# Review of an antibody Fv designed against a Dyadobacter LTXXQ motif family protein

The chemical problem at this site was mixed charge. The target, an LTXXQ motif family protein from Dyadobacter (possibly one domain of it), presented helices crowded with acidic and basic side chains, interrupted by tyrosines and aliphatic residues. A charge that suited one neighbour could repel the next. Nothing was measured: all structures and effects here came from computational prediction.

Target: MRFFAIAIFAFFVGMHQAQAQNFKAELKKLDSEIKAAYKNKKLTELEYSKLQREQDVILAAIEKAQADDIVTPDEKNKIHSKIVRSKKRLAKYKTNREVY

Starting Fv: VH: QVQLLQSGAELVRPGASVTLSCKASGYTLTSRQIHWVKQTPVRGLDWIGAFFLNVDSSASNQKVKGRAILTADKSSSTAYMELRSLTSEDSAVYYCTRGRGPIGLDVWGTGTTVTVSS VL: DVLMTQTPLSLPVSLGGQASISCRSSQSLVDEDGDSDLEWYLQKPGQSPKLLIYKASNRASGVPDRFSGSGSGTDFTLKISRVETEDLGVYYCFQKEHFPMTFGGGTKLEIK

A model of the two together, with the target as the first chain:
Amino acid sequence: MRFFAIAIFAFFVGMHQAQAQNFKAELKKLDSEIKAAYKNKKLTELEYSKLQREQDVILAAIEKAQADDIVTPDEKNKIHSKIVRSKKRLAKYKTNREVY
Amino acid sequence: QVQLLQSGAELVRPGASVTLSCKASGYTLTSRQIHWVKQTPVRGLDWIGAFFLNVDSSASNQKVKGRAILTADKSSSTAYMELRSLTSEDSAVYYCTRGRGPIGLDVWGTGTTVTVSS
Amino acid sequence: DVLMTQTPLSLPVSLGGQASISCRSSQSLVDEDGDSDLEWYLQKPGQSPKLLIYKASNRASGVPDRFSGSGSGTDFTLKISRVETEDLGVYYCFQKEHFPMTFGGGTKLEIK
């Protein structure tokens, strides 16, 4: 019974760590899209600066959740929402035709 | 701890150029943005511009556009600002500072005094 | 450019007293998340500026809780309770919502 409880706990910890790595990979992909959009002149300098700051916010949220060993459903939902919002901002900035 | 070590004081003539350096110490320069800020007794702090390290590009205040060239060398962890066509109004202390996420400008260099003699 | 107006320009206070510094912006500093992108910095004599407050009301790491920021949109206040000698210097507000980024003119905190 003691070994069974330890194995269940270790399994849940491993699942939460894998989710944190998935978020980091998703964030890295978004960062590459932001850099490409800027280099292709689809973003103003202000828009790029704001998206970079959001990248740091999301990374900090992921790292905070990872430090607790267990990523709660609430933490997952907040991190996911921040990434989705940042993707929407990138899409909006790429098409808003602000003057460069 | 990350420190930003700035170059020493500069005495220059009007019309000349100066290049200021800002070296990250302790670790490799990892900030996404390095900012430059001017300080005078009359105006206080003025934002000059930022260099975006991950795309090797910059933006600057329109007041200094064309005269301020912001660059960085990642291999030496050093950011640079070249200021051209100097006048006495460019006499100031110049800071470099790290821009990081929601926290703002959380690490500041020690400042470089530039004196433009008439 | 967004004009940042600080009052007062000079603020004499007694040790242990309270100080209140105002910053007003010519444009809203509310970002797309509904937060105000306003920061407060202290420059002590002979030192570089140091970050105190970000997003109007959040204390930076290591900043004592006697520092508090409030306000949103265009009107902001920094309050310092139980003023100590280490609090002396010039306080600047700073906005990052608009380019160019701009500072206020500064408020010098002095002991009476």

Binder residues carry H: or L: for the heavy or light chain, and target residues have no prefix. Numbering is sequential along each chain.

In the starting model, CDR-H1 reached the acids D31 and D56, and CDR-H2 lay against the stretch from K35 to S49. CDR-L1 carboxylates met R53, R85 and R89, while CDR-L3 touched E45, L46, K50 and R53.

1. Taken as a whole, H:T30R + H:N54D + L:E97D was predicted to bind more tightly than the starting design. H:T30 had made no lasting contact, whereas the longer, cationic arginine formed a salt bridge with E63. H:D54 still lay against K35 but brought negative charge near D31. L:D97 preserved the glutamate's salt bridge and backbone hydrogen bond with K50. The E63 pairing was a plausible source of the gain, though it was not isolated. All three mutations were carried forward.

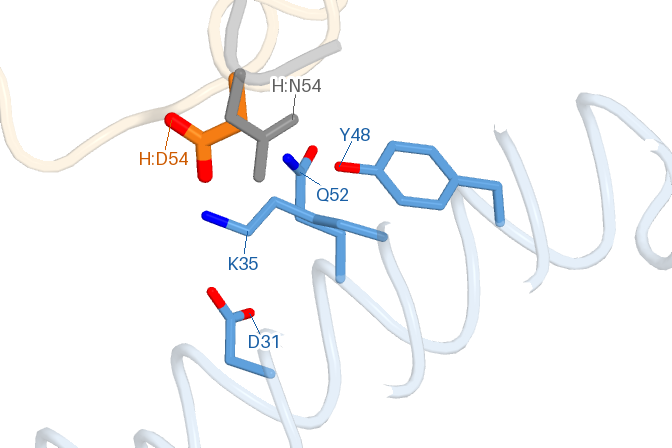
H:N54D near D31, K35, Y48 and Q52, with the old side chain gray, the new one orange and target residues blue. Only one of the repeated predictions is pictured each time, with dashes for its possible hydrogen bonds; the text counts only contacts that most of the models share.

2. My read on H:R32A was a probable loss in predicted affinity. This CDR-H1 arginine had bridged D31 and D56, rested against Q52 and hydrogen-bonded to its backbone. Alanine kept none of this, and neighbouring H:Q33 lost its hold on S49. A new salt bridge between H:D54 and K35 did not compensate. The arginine apparently both complemented the acids and steadied its loop.

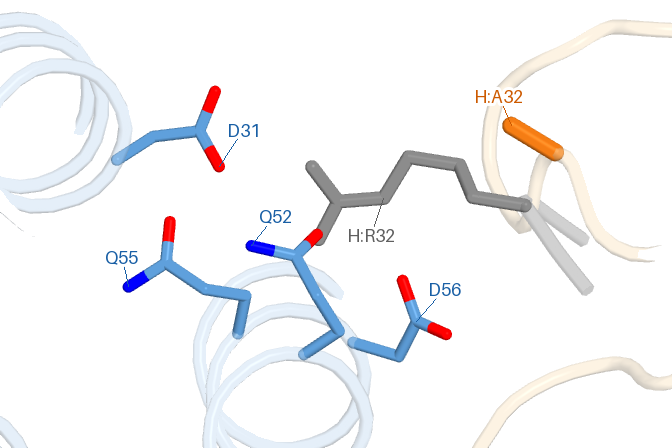
H:R32A with D31, Q52, Q55 and D56.

3. Modelled with the target, H:R30T + H:S58Y + H:G101H + L:D33E seemed a much weaker binder than the running best. It could not be placed reliably, so its contacts were unknown. It removed the arginine paired with E63, enlarged two small residues that had only grazed the target, and lengthened the acid bridging R85 and R89. Any of these could have contributed.

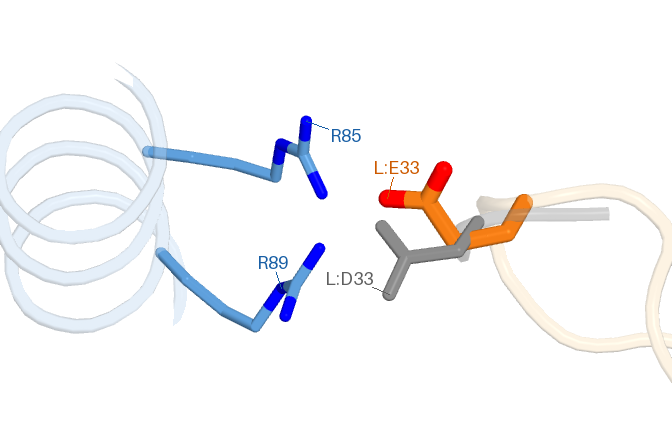
L:D33E beside R85 and R89, overlaid on the earlier design's pose.

4. H:R32N + H:G101Y + L:D37I + L:D97E was expected to bind far less tightly than the running best. No dependable binding arrangement emerged. Asparagine lacked the charge that H:R32 had offered D31 and D56, and isoleucine could not replace the salt bridge from L:D37 to R53. Tyrosine added bulk to CDR-H3. L:D97E merely restored a starting residue that had also paired with K50.

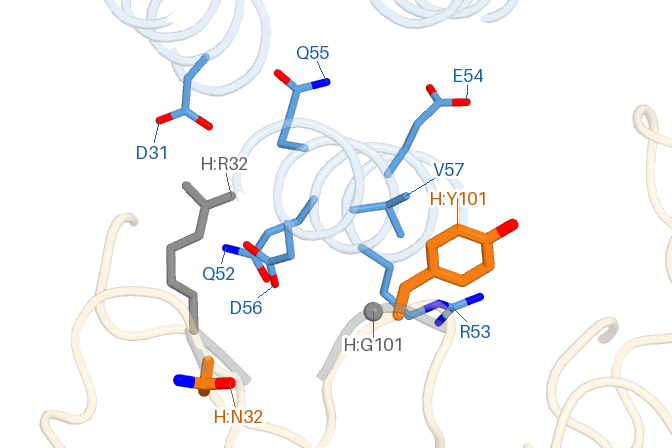
H:G101Y and H:R32N on the earlier design's pose, with D31, Q52, R53, D56 and V57 among the target residues.

5. I read H:R32F + H:S57R + H:G101E + L:F99H as a large loss in computed affinity. H:E101 gained a salt bridge with R53, and H:R57 stayed against Y38, hydrogen-bonding to its backbone. L:H99 traded phenylalanine's packing on E45 and L46 for a hydrogen bond to E45 and contact with Y100. However, H:F32 made no stable contact, H:R30 lost E63, and H:Q33 lost part of its hold on S49. The new polar contacts seemingly could not offset a loosened CDR-H1.

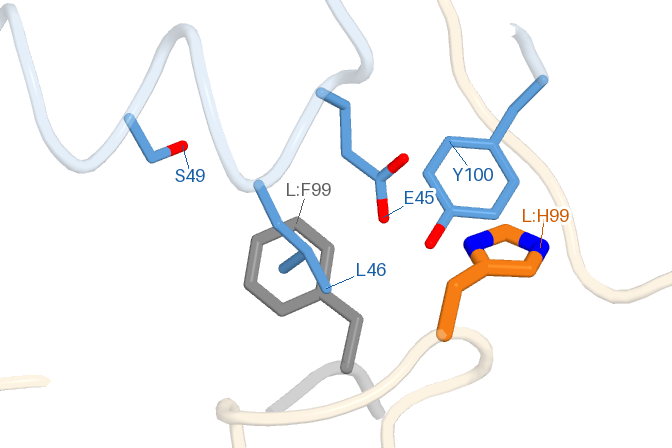
L:F99H with E45, L46, S49 and Y100.

6. In the model, H:Q33Y + H:D54L + L:E32I appeared a much weaker binder than the running best. Its placement was too uncertain to assign contacts. H:Q33 had hydrogen-bonded to S49 and Q52, H:D54 had rested against K35, and L:E32 had paired with R89 and K92 while hydrogen-bonding to Y93. More hydrophobic replacements probably suited these polar surroundings poorly.

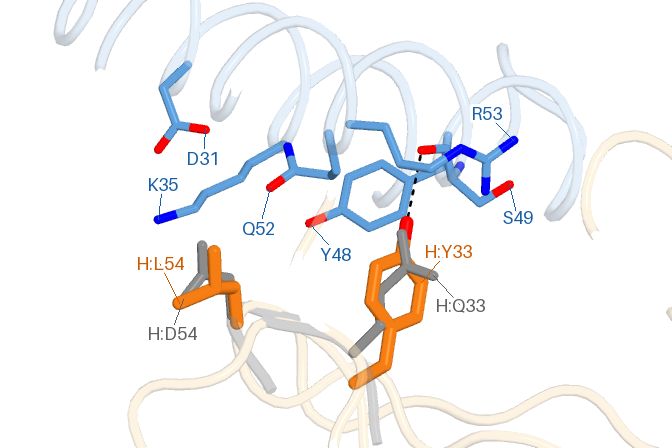
H:Q33Y and H:D54L among D31, K35, Y48, S49, Q52 and R53.

7. Together, H:R32N + L:E32D + L:S36Y + L:K96Y gave far weaker predicted binding than the running best. The complex was left unresolved. The cation serving D31 and D56 was again gone, and the acid reaching R89 and K92 was shortened. Tyrosines replaced L:S36, which had no regular partner, and L:K96, which had lain against R53. Their separate effects could not be judged.

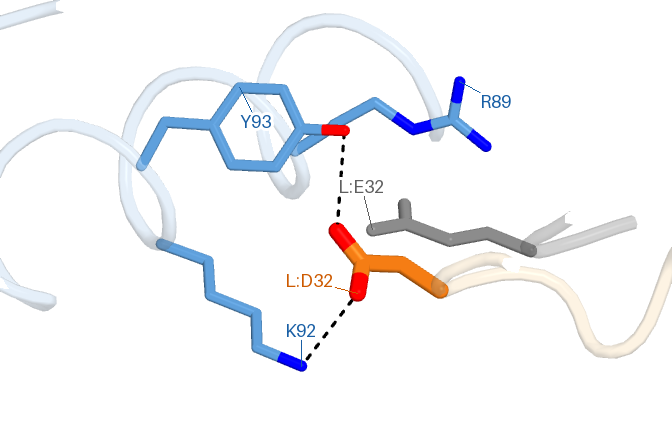
L:E32D with R89, K92 and Y93.

8. My reading of H:R30G + H:F52L + H:S58W + L:D33R was a steep drop in modelled affinity. No trustworthy pose was found. L:D33R reversed the charge facing R85 and R89, a likely source of repulsion despite nearby E54. The variant also gave up the E63 salt bridge, removed the aromatic ring lying against E45, Y48 and S49, and put a bulky tryptophan where serine had brushed E45.

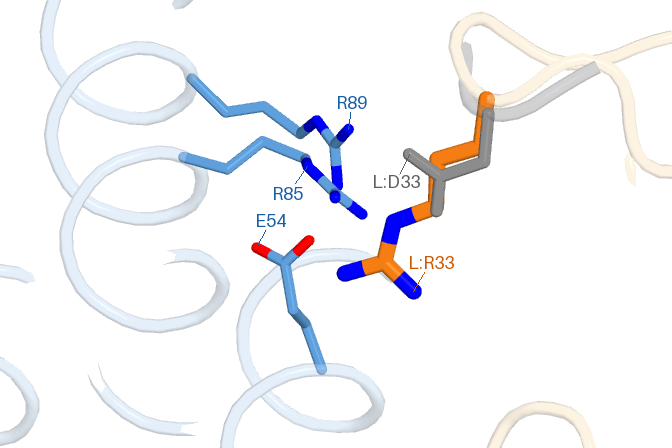
L:D33R near E54, R85 and R89, superimposed on the earlier design's pose.

9. Modelled in complex, H:R32S + H:V55M + H:P102M looked far weaker than the running best. Its position on the target was uncertain. H:V55 had nestled among K35, Y38, K39 and Y48, and H:P102 had touched V57. Methionines kept these positions nonpolar but made them longer and more flexible. The simultaneous loss of H:R32 obscured whether either was tolerated.

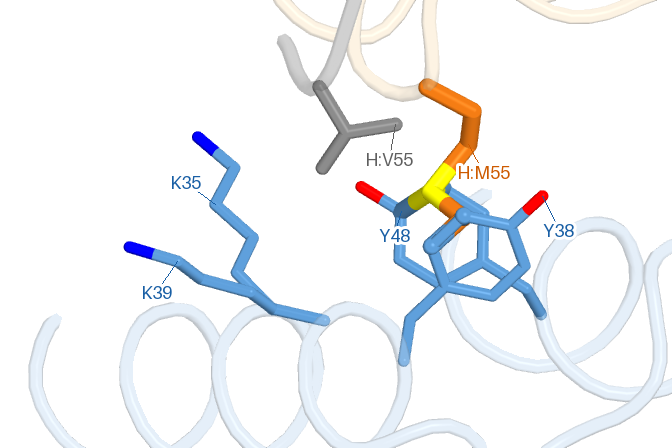
H:V55M among K35, Y38, K39 and Y48.

10. Taken alone, H:S57G was predicted to bind more tightly than the running best. The CDR-H2 serine had packed against Y38 and hydrogen-bonded to it, while glycine only skimmed it. Nearby, H:D54 gained a salt bridge with K35. Glycine's backbone freedom may have let the loop settle more favourably, making the hydrogen bond dispensable. The mutation was carried forward.

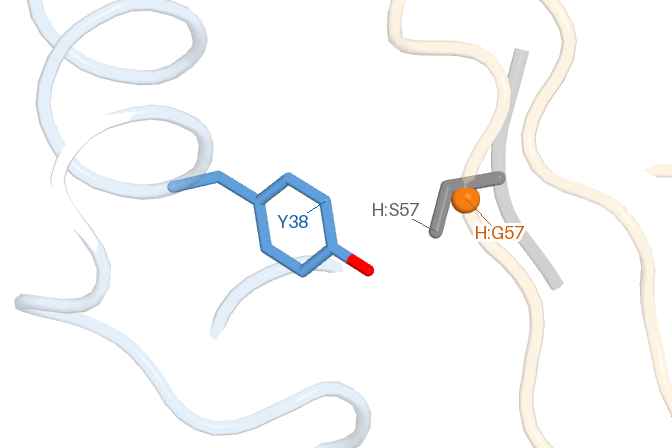
H:S57G beside Y38.

11. I took H:R32L + H:Q33N + H:V55I + L:D97F to be a large loss in predicted affinity. The model offered no convincing placement. The variant removed the charges paired with D31, D56 and K50, and shortened the amide reaching S49 and Q52. With so much polar chemistry disturbed, it said little about the modest enlargement of H:V55.

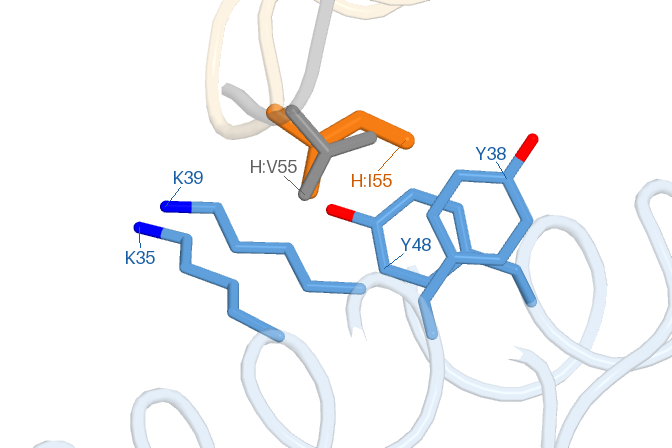
H:V55I with K35, Y38, K39 and Y48.

12. As modelled, H:G104A + L:K96Y + L:F99M + L:M101A seemed a stronger binder than the running best. L:Y96 kept lysine's packing against R53 without the like-charge repulsion, and L:M99 covered E45 and L46 as phenylalanine had. L:A101 gave up a marginal touch on S49, and H:104 remained without a steady partner. H:Q33 gained a hydrogen bond to R53. Relief around R53 was a reasonable but unisolated explanation. All four were carried forward, including L:K96Y, which had fared differently in variant 7's company.

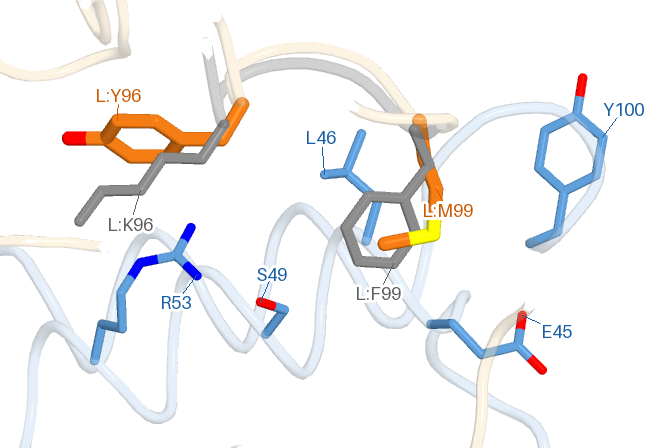
L:F99M and L:K96Y with E45, L46, S49, R53 and Y100.

13. H:F52S + H:P102M + L:D33Y was computed to bind far less tightly than the running best. It had no reliable bound geometry. Serine could hardly cover E45, Y48 and S49 as phenylalanine had, methionine replaced the rigid proline against V57, and tyrosine offered no charge to R85 and R89. Lost packing and lost charge pairing may both have mattered.

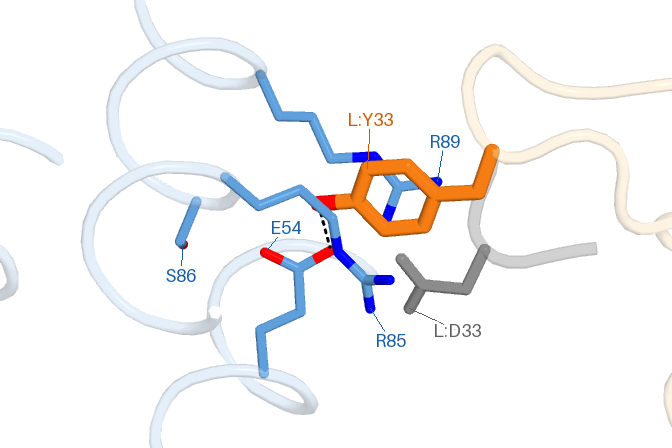
L:D33Y near E54, R85, S86 and R89.

14. My read on H:R32G + H:D54N + H:G101D was a sharp fall in predicted affinity. The model could not settle the complex. The mutations removed the side chains forming salt bridges with D31, D56 and K35, and added an acid where glycine had grazed R53 and V57. Losing H:R32 was the leading suspect, given variant 2.

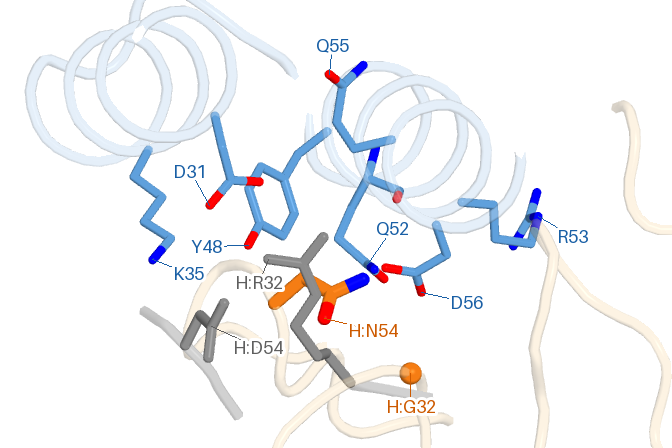
H:D54N and H:R32G laid onto the earlier design's pose, with D31, K35, Q52 and D56 among the target residues.

15. In the modelled complex, H:V55T seemed a weaker binder than the running best. Threonine touched K35, Y38, K39 and Y48 just as valine had, and H:R32 was no longer close to the like-charged K35, so the contacts did not explain the loss. Possibly a hydroxyl was costly to bury among tyrosine rings and lysine methylenes.

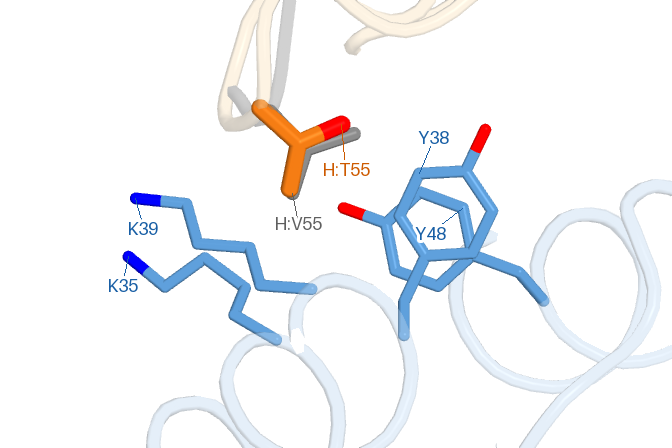
H:V55T surrounded by K35, Y38, K39 and Y48.

The overall best was variant 12, carrying H:T30R + H:N54D + H:S57G + H:G104A + L:K96Y + L:E97D + L:F99M + L:M101A. Its interface was modelled with confidence, and its predicted binding was far better than the starting design's.

Final Fv: VH: QVQLLQSGAELVRPGASVTLSCKASGYTLRSRQIHWVKQTPVRGLDWIGAFFLDVDGSASNQKVKGRAILTADKSSSTAYMELRSLTSEDSAVYYCTRGRGPIALDVWGTGTTVTVSS VL: DVLMTQTPLSLPVSLGGQASISCRSSQSLVDEDGDSDLEWYLQKPGQSPKLLIYKASNRASGVPDRFSGSGSGTDFTLKISRVETEDLGVYYCFQYDHMPATFGGGTKLEIK

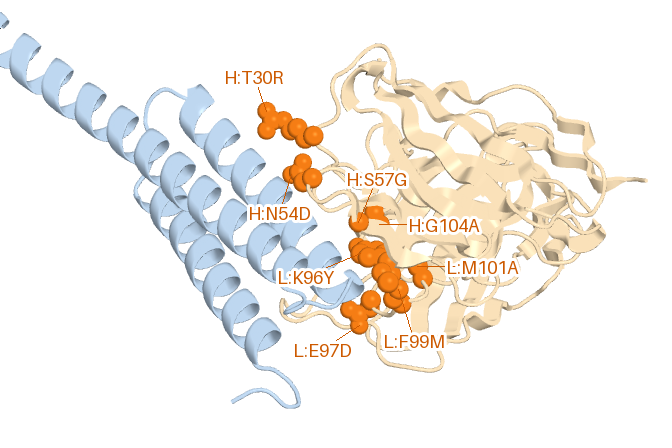
The whole final complex, with the target pale blue, the binder pale orange and side chains that differ from the start as orange spheres.

The predictions favoured matching charges locally around a packed CDR-H2. Single mutations gave the clearest support: arginine at H:32 for D31 and D56, nonpolar valine at H:55 among K35, Y38, K39 and Y48, and glycine over serine at H:57.

Evidence from combined mutations was less direct. It favoured arginine at H:30 for E63, glutamine at H:33 for S49, Q52 and R53, and acids at H:54, L:33 and L:97 for K35, R85/R89 and K50 respectively. The remaining packing came mainly from H:F52 against E45, Y48 and S49, H:P102 against V57, L:Y96 against R53, and L:M99 against E45 and L46.

The predictions argued against replacing H:R32 or making H:55 polar. More tentatively, they disfavoured removing the acid at L:33 or enlarging H:S58 and H:G101, changes that were only ever tried alongside other disruptive mutations.